# Nanobody design against a bacterial DUF2442 domain-containing protein

Target sequence: MYLAIKDVKPLEDYTLLLKFENNEERIFDVKPYLEIGKFKELKDKNLFESVRVSFDSIEWANQLDLDPELLYEKSYNKSVKRNI

Starting nanobody (numbered sequentially along the chain): QVKLEESGGGLVQAGGSLRLSCAASGSTFSSLRMGWFRQAPGKEREFVADIGGYKGSTYYADSVKGRFTIYRDNYKNTVYLQMNSLKPEDTAVYYCNALDLYEAKEYWGQGTQVTVSS

Here is the predicted structure of the unmutated complex.
């Protein structure tokens, strides 16, 4: 059982704000992926910022996607306030 | 640790077909993003195709669209590249690539030679 993504917003320092179908908001760090395979292309800020919801998860303009279960497991809860 | 073993390369005449296979061993993940790259003599390694583990979405380099098809068998932990209408410019060593997205790690096969004669 996994939670679908209903919204995504690119943030600073290669992080994403994810909103899950249960209304949880979590921060996902993309930096670990920037040195592997096609994910290296995300170092380009324009491409990184192209991220959008696709089906029940997220996708970038170069057709990279990530598993919603992975996104939930590897993200951390925004409710631990790190307000700007 | 994932190990990748390619097979199916060889010599073929232009217009012919080959199917490459890449078996992953030591894998505990059906969610690997699998792909194929190739490197011709004197050139840089270039992307050919990949397939996601999550939705199975496929993506192809423009030079192979309509001729090559990537697909996977998660029960055998194997990805395939069906190559049709082969051209001499498809001659290269073809490398299997796997991305383990849970560990953020990349793995490469040893490569298999494909030679297309005119």
């Amino acid at each position: 059982m996994y939670l679908a993504i209903k919204d995504v917003k690119p943030l600073e320092d290669y992080t994403l704000l994810l909103k899950f179908e249960n209304n949880e908001e979590r921060i996902f760090d993309v930096k670990p992926y920037l040195e592997i395979g096609k994910f290296k292309e995300l170092k380009d800020k324009n491409l990184f910022e192209s991220v959008r919801v696709s089906f029940d998860s997220i996708e970038w303009a170069n057709q990279l996607d990530l598993d919603p279960e992975l996104l939930y497991e590897k993200s951390y809860n925004k409710s631990v306030k790190r307000n700007i | 640790q994932v190990k990748l073993e390619e097979s199916g390369g060889g010599l073929v005449q232009a217009g012919g077909s080959l199917r490459l296979s890449c078996a992953a061993s030591g894998s505990t993940f059906s969610s690997l993003r699998m792909g194929w790259f190739r490197q011709a003599p004197g050139k840089e390694r270039e992307f050919v195709a990949d397939i996601g583990g999550y939705k199975g979405s496929t993506y192809y380099a423009d030079s192979v669209k309509g001729r090559f098809t990537i697909y996977r068998d998660n029960y055998k932990n194997t990805v395939y590249l069906q190559m049709n209408s082969l051209k001499p410019e498809d001659t290269a060593v073809y490398y299997c690539n796997a991305l383990d997205l849970y560990e953020a790690k990349e793995y490469w096969g040893q490569g298999t030679q494909v030679t297309v004669s005119s």

All structures and binding outcomes here are computed predictions, not measurements.

## Contacts around target K38 and D65

Round 1 tries Y59E/L99E/Y102R/K105H. Binder Y59 rests on target K38 and Q63, L99 on target I36, G37 and F39, and Y102 on target L70 and K74, while K105 grazes target I36. Relative to the starting baseline, the set is predicted to disfavor complex formation and is dropped. Binder E59 forms a salt bridge with target K38, and R102 with target D67 and E73, but E99 loses target I36 and F39. The new ion pairs may not repay putting a charge on a hydrophobic patch.

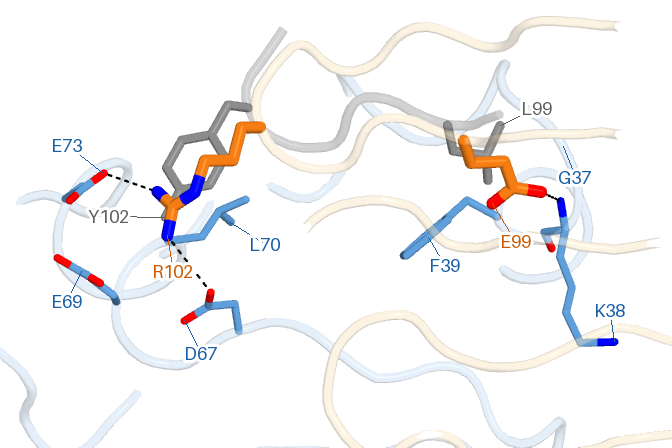
Y102R and L99E near target G37, K38, F39, D67, L70 and E73, with old side chains gray, new ones orange and target residues blue. The close-ups each come from a single predicted structure, whose polar contacts are dashed; the discussion ignores those that don't recur across predictions.

Round 2 makes R33L/K55F/L101I. Binder R33 touches target L64 and pairs with D65, K55 pairs with target E59 and D65, and L101 lies against target Y33 and F39. Per the model, binding falls far below the baseline. No reliable pose emerges, so any cause is a guess, though two positive partners for the target's acids disappear together.

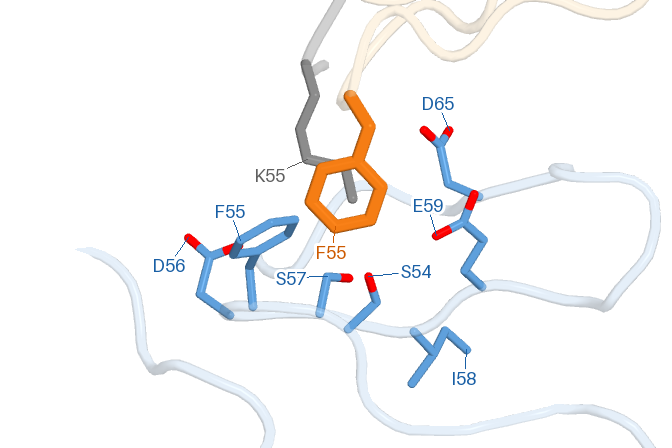
K55F beside target F55, E59 and D65.

Round 3 tests R33V/D50V/Y54R. Besides losing R33, this replaces binder D50, which skims target K38, and Y54, which hydrogen-bonds to target D56 and covers D67 and P68. Judged against the baseline, it confers diminished predicted binding. Binder R54 reaches target Y2 and pairs with D56, but V33 makes no lasting contact. Losing the ring at 54 or the reach at 33 could be responsible.

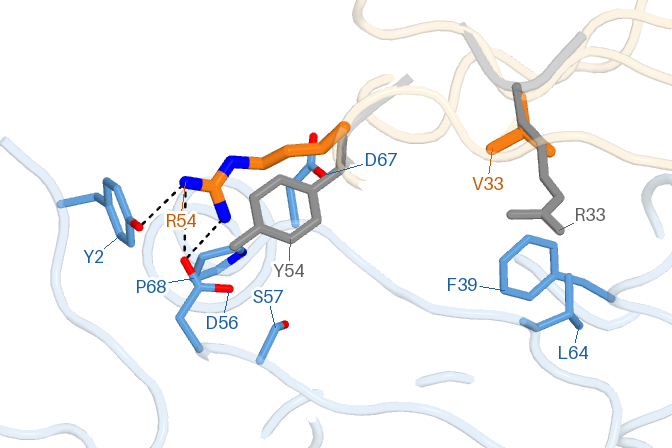
Y54R and R33V with target Y2, D56, L64, D67 and P68.

Round 4 is K55L/K105G, replacing the lysine paired with target E59 and D65 and the one grazing target I36. In the prediction, the pair seems to disfavor complex formation, so the baseline stands. Binder L55 lies along target F55, E59 and D65 and makes a backbone hydrogen bond to D65. In this setting, that may not offset the lost salt bridges.

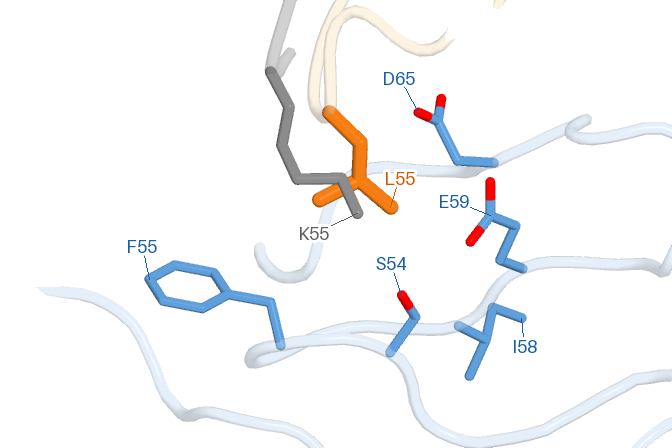
K55L against target F55, E59 and D65.

## The edges at target P68 and K74

Round 5 combines Y54F/A104P/K105G. Binder Y54 contacts target D56, D67 and P68, A104 sits on target P32 and Y33, and K105 is peripheral. Modelled binding moves upward, and all three mutations enter the baseline. Binder F54 gives up the hydrogen bond but nestles among target Y2, S57, D67 and P68, while P104 keeps alanine's partners. Binder R33 loses its salt bridge. Broader ring packing and a proline-stiffened loop are plausible gains, though neither is isolated.

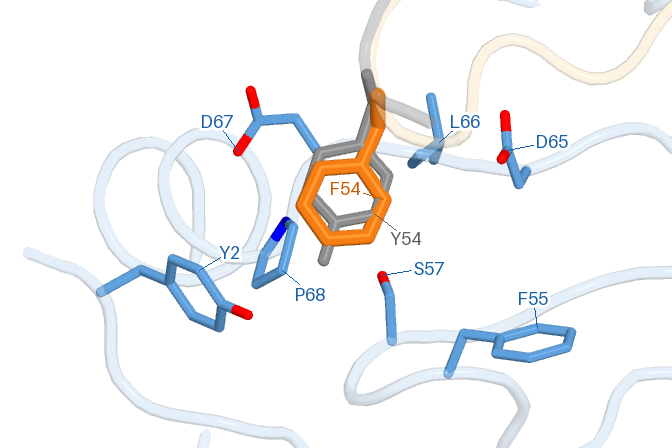
Y54F among target Y2, S57, D67 and P68.

Round 6 introduces R33P/F54G/L99N/Y102F. The outgoing residues touch, respectively, target L64, the surface around P68, the I36/F39 patch, and L70 and K74. The set confers greatly diminished predicted binding and is discarded. The model cannot place the binder with confidence, perhaps because two hydrophobic anchors vanish while proline constrains CDR1.

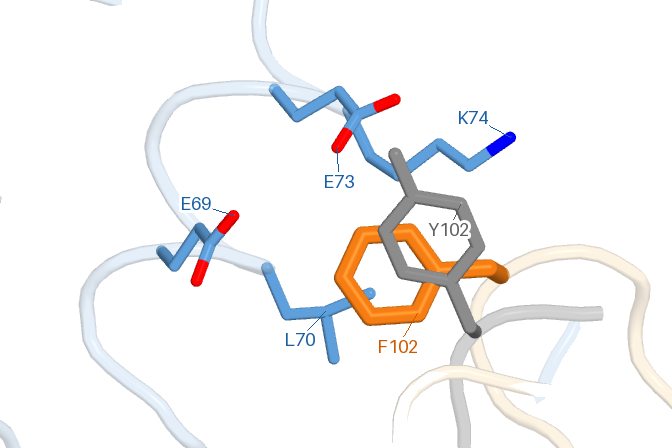
Y102F near target L70, E73 and K74.

Round 7 tries Y59W/Y102R. Binder Y59 leans on target Q63, and Y102 on target L70, with a backbone hydrogen bond to K74. Predicted complex formation seems essentially unaffected, and the baseline is kept. Binder W59 still meets target Q63, while R102 retains both contacts and adds a salt bridge to target E73. An exposed ion pair may gain little over contact with water.

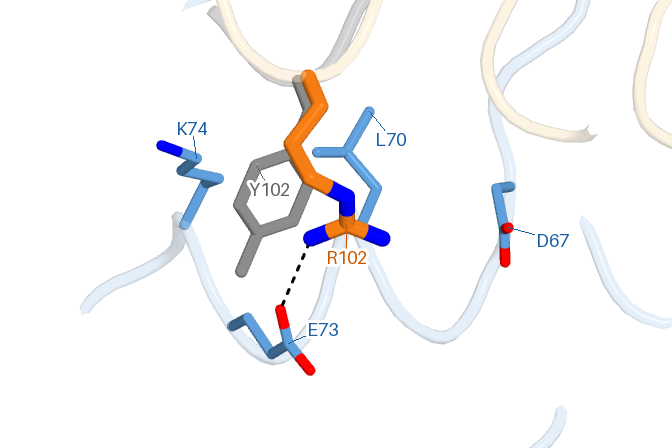
Y102R with target L70, E73 and K74.

Round 8 makes S31L/G53S/K55L/Y102E. Binder S31 and G53 have no stable partners, K55 touches target F55 and pairs with E59 and D65, and Y102 meets target L70 and K74. Per the model, binding rises, making this the new baseline. Binder L31 reaches target D67, S53 brushes target D65, and L55 repeats its round 4 contacts. E102 keeps only the backbone bond to target K74. Since K55L also belonged to a losing design, its value may depend on its neighbors, or the other mutations may supply the gain.

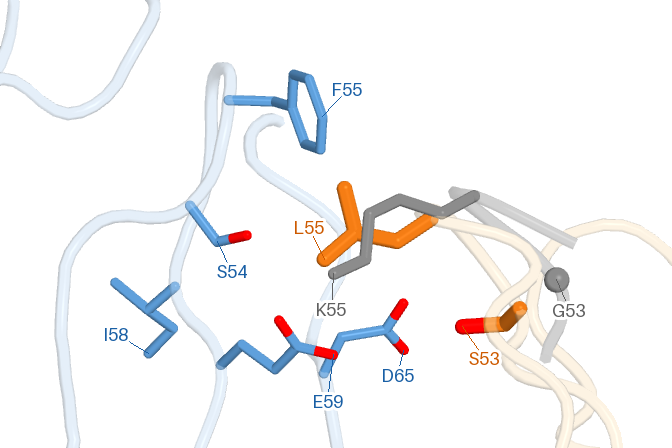
K55L and G53S near target F55, E59 and D65.

## The target Y33 patch and the K38 rim

Round 9 tests D50G/S57H/P104N/G105I. Binder D50 now pairs with target K38, S57 hydrogen-bonds to target E59, P104 rests on target P32 and Y33, and G105 skims target I36. Against the baseline, the set confers much weaker predicted binding. No dependable complex forms. Lost polar contacts and a reshaped CDR3 are both possible causes.

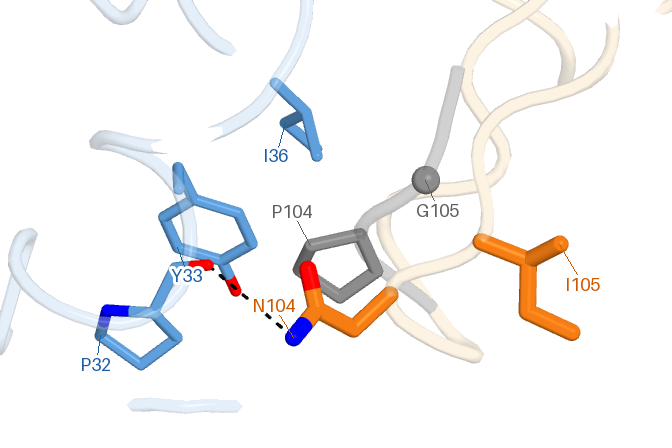
P104N and G105I beside target P32, Y33 and I36.

Round 10 is T58Y/L101R. Binder T58 only brushes target Q63, whereas L101 fits against target Y33, F39 and L66, with a backbone hydrogen bond to Y33. The pair is predicted to strongly disfavor complex formation and is dropped. The pose is uncertain, but a charge among those hydrophobic residues is the likelier problem.

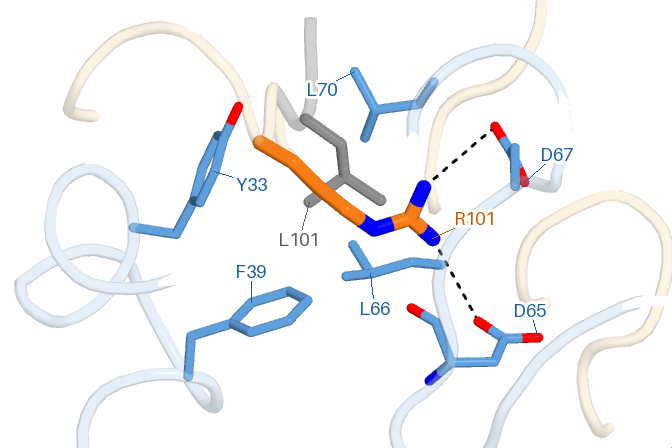
L101R near target Y33, F39, L66 and L70.

Round 11 combines R33L/D50Y/F54K/E106Q. Binder R33 contacts target Q63 and L64 and sits near the like-charged K38, which binder D50 pairs with. F54 covers target Y2 and P68, and E106 touches target I36. Computed binding moves sharply downward, leaving the baseline in place. There is no trustworthy pose, and losing both the ring and the salt bridge may be too costly.

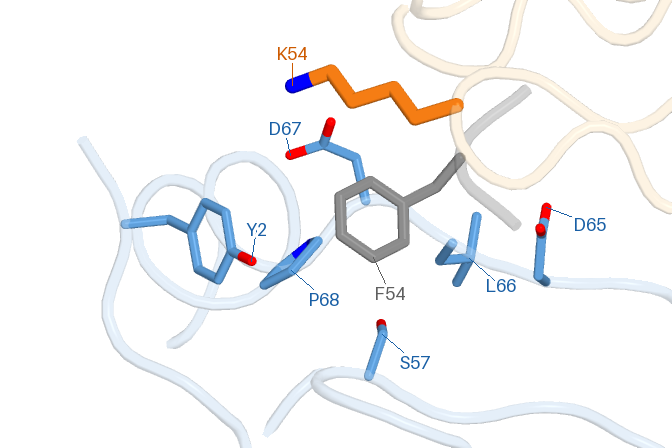
F54K, overlaid on the baseline pose, with target Y2, S57, D67 and P68.

Round 12 tries L99D/L101N, replacing the leucines that together cover target Y33, I36, G37, F39 and L66. Judged against the baseline, the pair confers far poorer predicted binding. The binder finds no convincing placement. The replacements are near leucine's size but polar, which suggests that this patch needs hydrophobic cover.

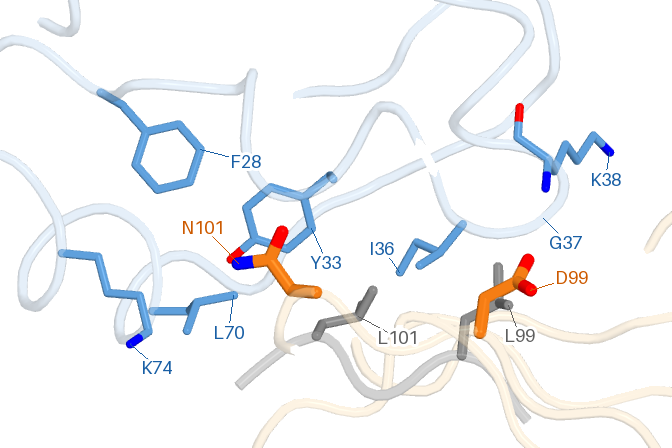
L101N and L99D, overlaid on the baseline pose, near target Y33, I36, G37 and K38.

## The target segment from Q63 to P68 and its flanks

Round 13 makes F54V/Y59F. Binder F54 spans target Y2, S57, D67 and P68 and forms a backbone bond to D65, while Y59 lightly touches target K38 and Q63. In the model, the pair seems to disfavor complex formation heavily and is not kept. Binder V54 contacts target D65 through P68 but loses Y2, S57 and the backbone bond. F59 rests on target Q63. Valine is probably too short to stand in for the ring.

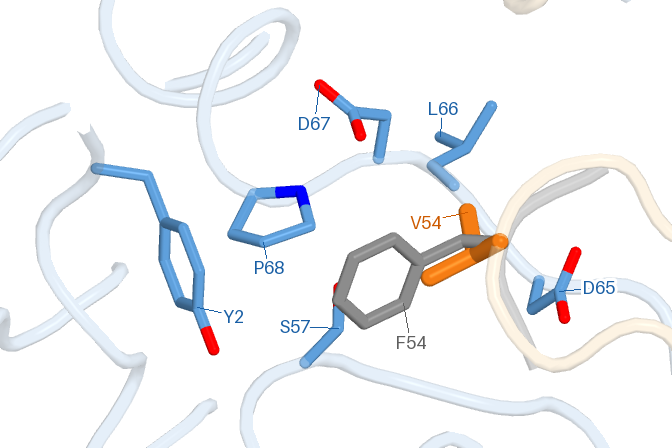
F54V among target Y2, S57, D65, D67 and P68.

Round 14 tests R33Y/L55V/L101I. Binder R33 contacts target Q63 and L64, L55 lies on target F55, E59 and D65, and L101 on target Y33, F39 and L66. Modelled binding slips below the baseline. Binder Y33 hydrogen-bonds to target K38, V55 trades target E59 for S54, and I101 adds target L70, while E106 leaves target I36. These contacts do not clearly explain the decline.

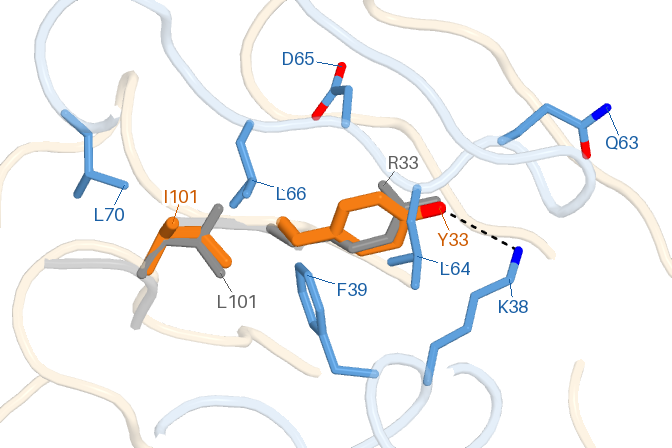
L101I and R33Y with target K38, F39, L64, L66 and L70.

Round 15 introduces R33S/T58E/L99Y/E106R. Binder R33 and T58 adjoin target Q63, while L99 and E106 both touch target I36. The set confers greatly reduced predicted binding and is discarded. No credible pose is available. Tyrosine may be too bulky at 99, but three charge changes confound that reading.

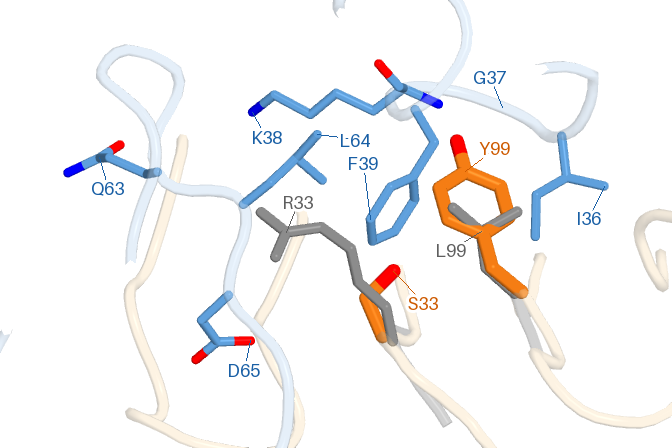
L99Y and R33S, overlaid on the baseline pose, near target I36, F39, Q63 and L64.

Round 16 is F54P/L55A/G105D/E106D. Binder F54 and L55 both make backbone hydrogen bonds to target D65 and pack around it, while G105 and E106 border target I36. Relative to the baseline, the set is expected to strongly disfavor complex formation. The model settles on no pose. Proline lacks a backbone NH and alanine offers little surface, so CDR2 may lose its grip.

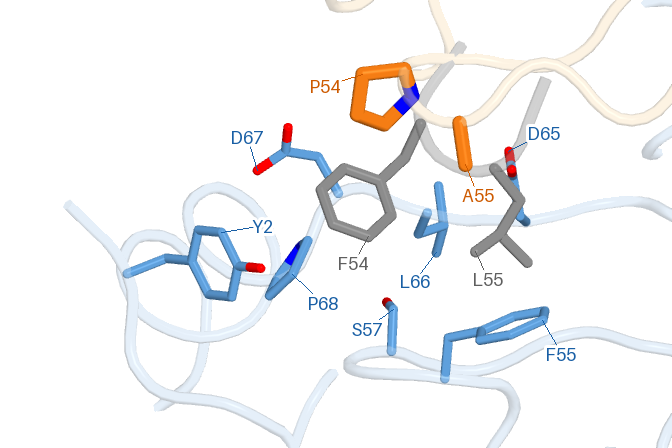
F54P and L55A, overlaid on the baseline pose, with target Y2, F55, D65 and P68.

Round 17 tries R33H/E102D. Binder R33 contacts target Q63 and L64 close to the positive K38, and E102 holds target K74 through a backbone bond alone. Per the model, binding moves upward, and both mutations join the baseline. Binder H33 only skims target K38 and L64, D50 now also packs against target K38, and D102 adds a salt bridge to target K74. That ion pair may help, as may relieving repulsion, although other uncharged residues at 33 appear only in losing designs.

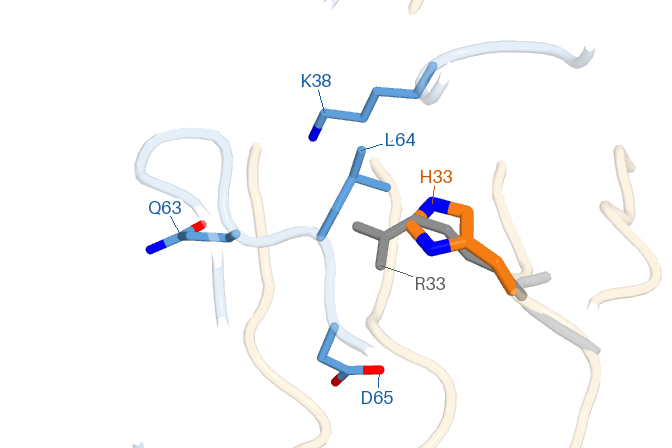
R33H beside target K38, Q63 and L64.

Round 18 makes F54R/D102E/E106H. Binder F54 covers target Y2, S57, D67 and P68, D102 pairs with target K74, and E106 grazes target I36 and G37. Judged against the baseline, the set confers far weaker predicted binding and is dropped. The placement is unreliable. Because E102 was tolerated earlier, losing the ring at 54 is the stronger suspect.

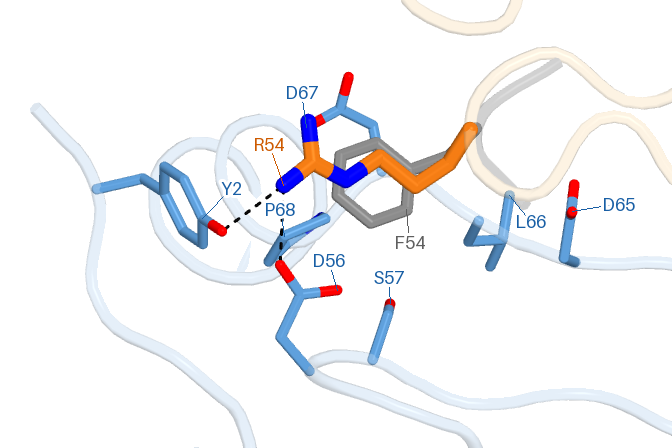
F54R near target Y2, D56, D67 and P68.

## The whole interface

The round 17 design is the best overall, carrying S31L/R33H/G53S/Y54F/K55L/Y102D/A104P/K105G. Its interface is modelled with confidence, and its predicted binding is far better than that of the starting nanobody.

Final sequence: QVKLEESGGGLVQAGGSLRLSCAASGSTFSLLHMGWFRQAPGKEREFVADIGSFLGSTYYADSVKGRFTIYRDNYKNTVYLQMNSLKPEDTAVYYCNALDLDEPGEYWGQGTQVTVSS

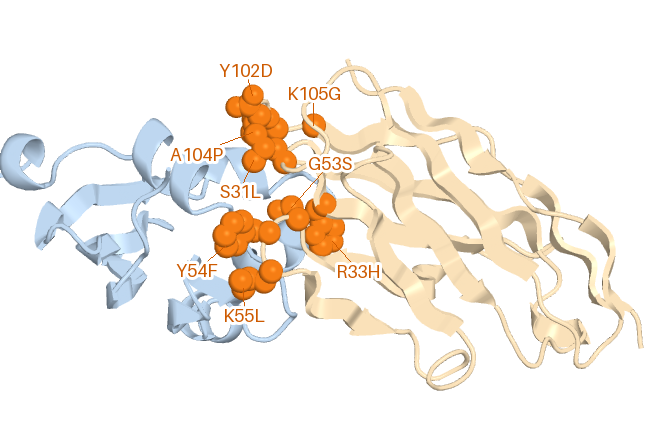
The final complex, with the target pale blue, the binder pale orange and side chains that differ from the start as orange spheres.

The predictions favor two hydrophobic anchors. In CDR3, binder L99 and L101 cover target Y33, I36, F39 and L66, with P104 alongside on target P32 and Y33. In CDR2, binder F54 spans target Y2, S57, D67 and P68, and L55 lies on target F55. Binder residues 53 to 55 all hydrogen-bond to target D65, with L31 resting on target D67 nearby.

Around these anchors, the predictions favor short polar side chains: binder D50 for target K38, D102 for target K74, S57 for target E59, and histidine at 33. They argue against replacing either CDR3 leucine, especially with a polar or charged residue, against giving up the aromatic ring at 54, and against trading packing for extra salt bridges. Every round changes several residues, so these preferences are inferred from combinations.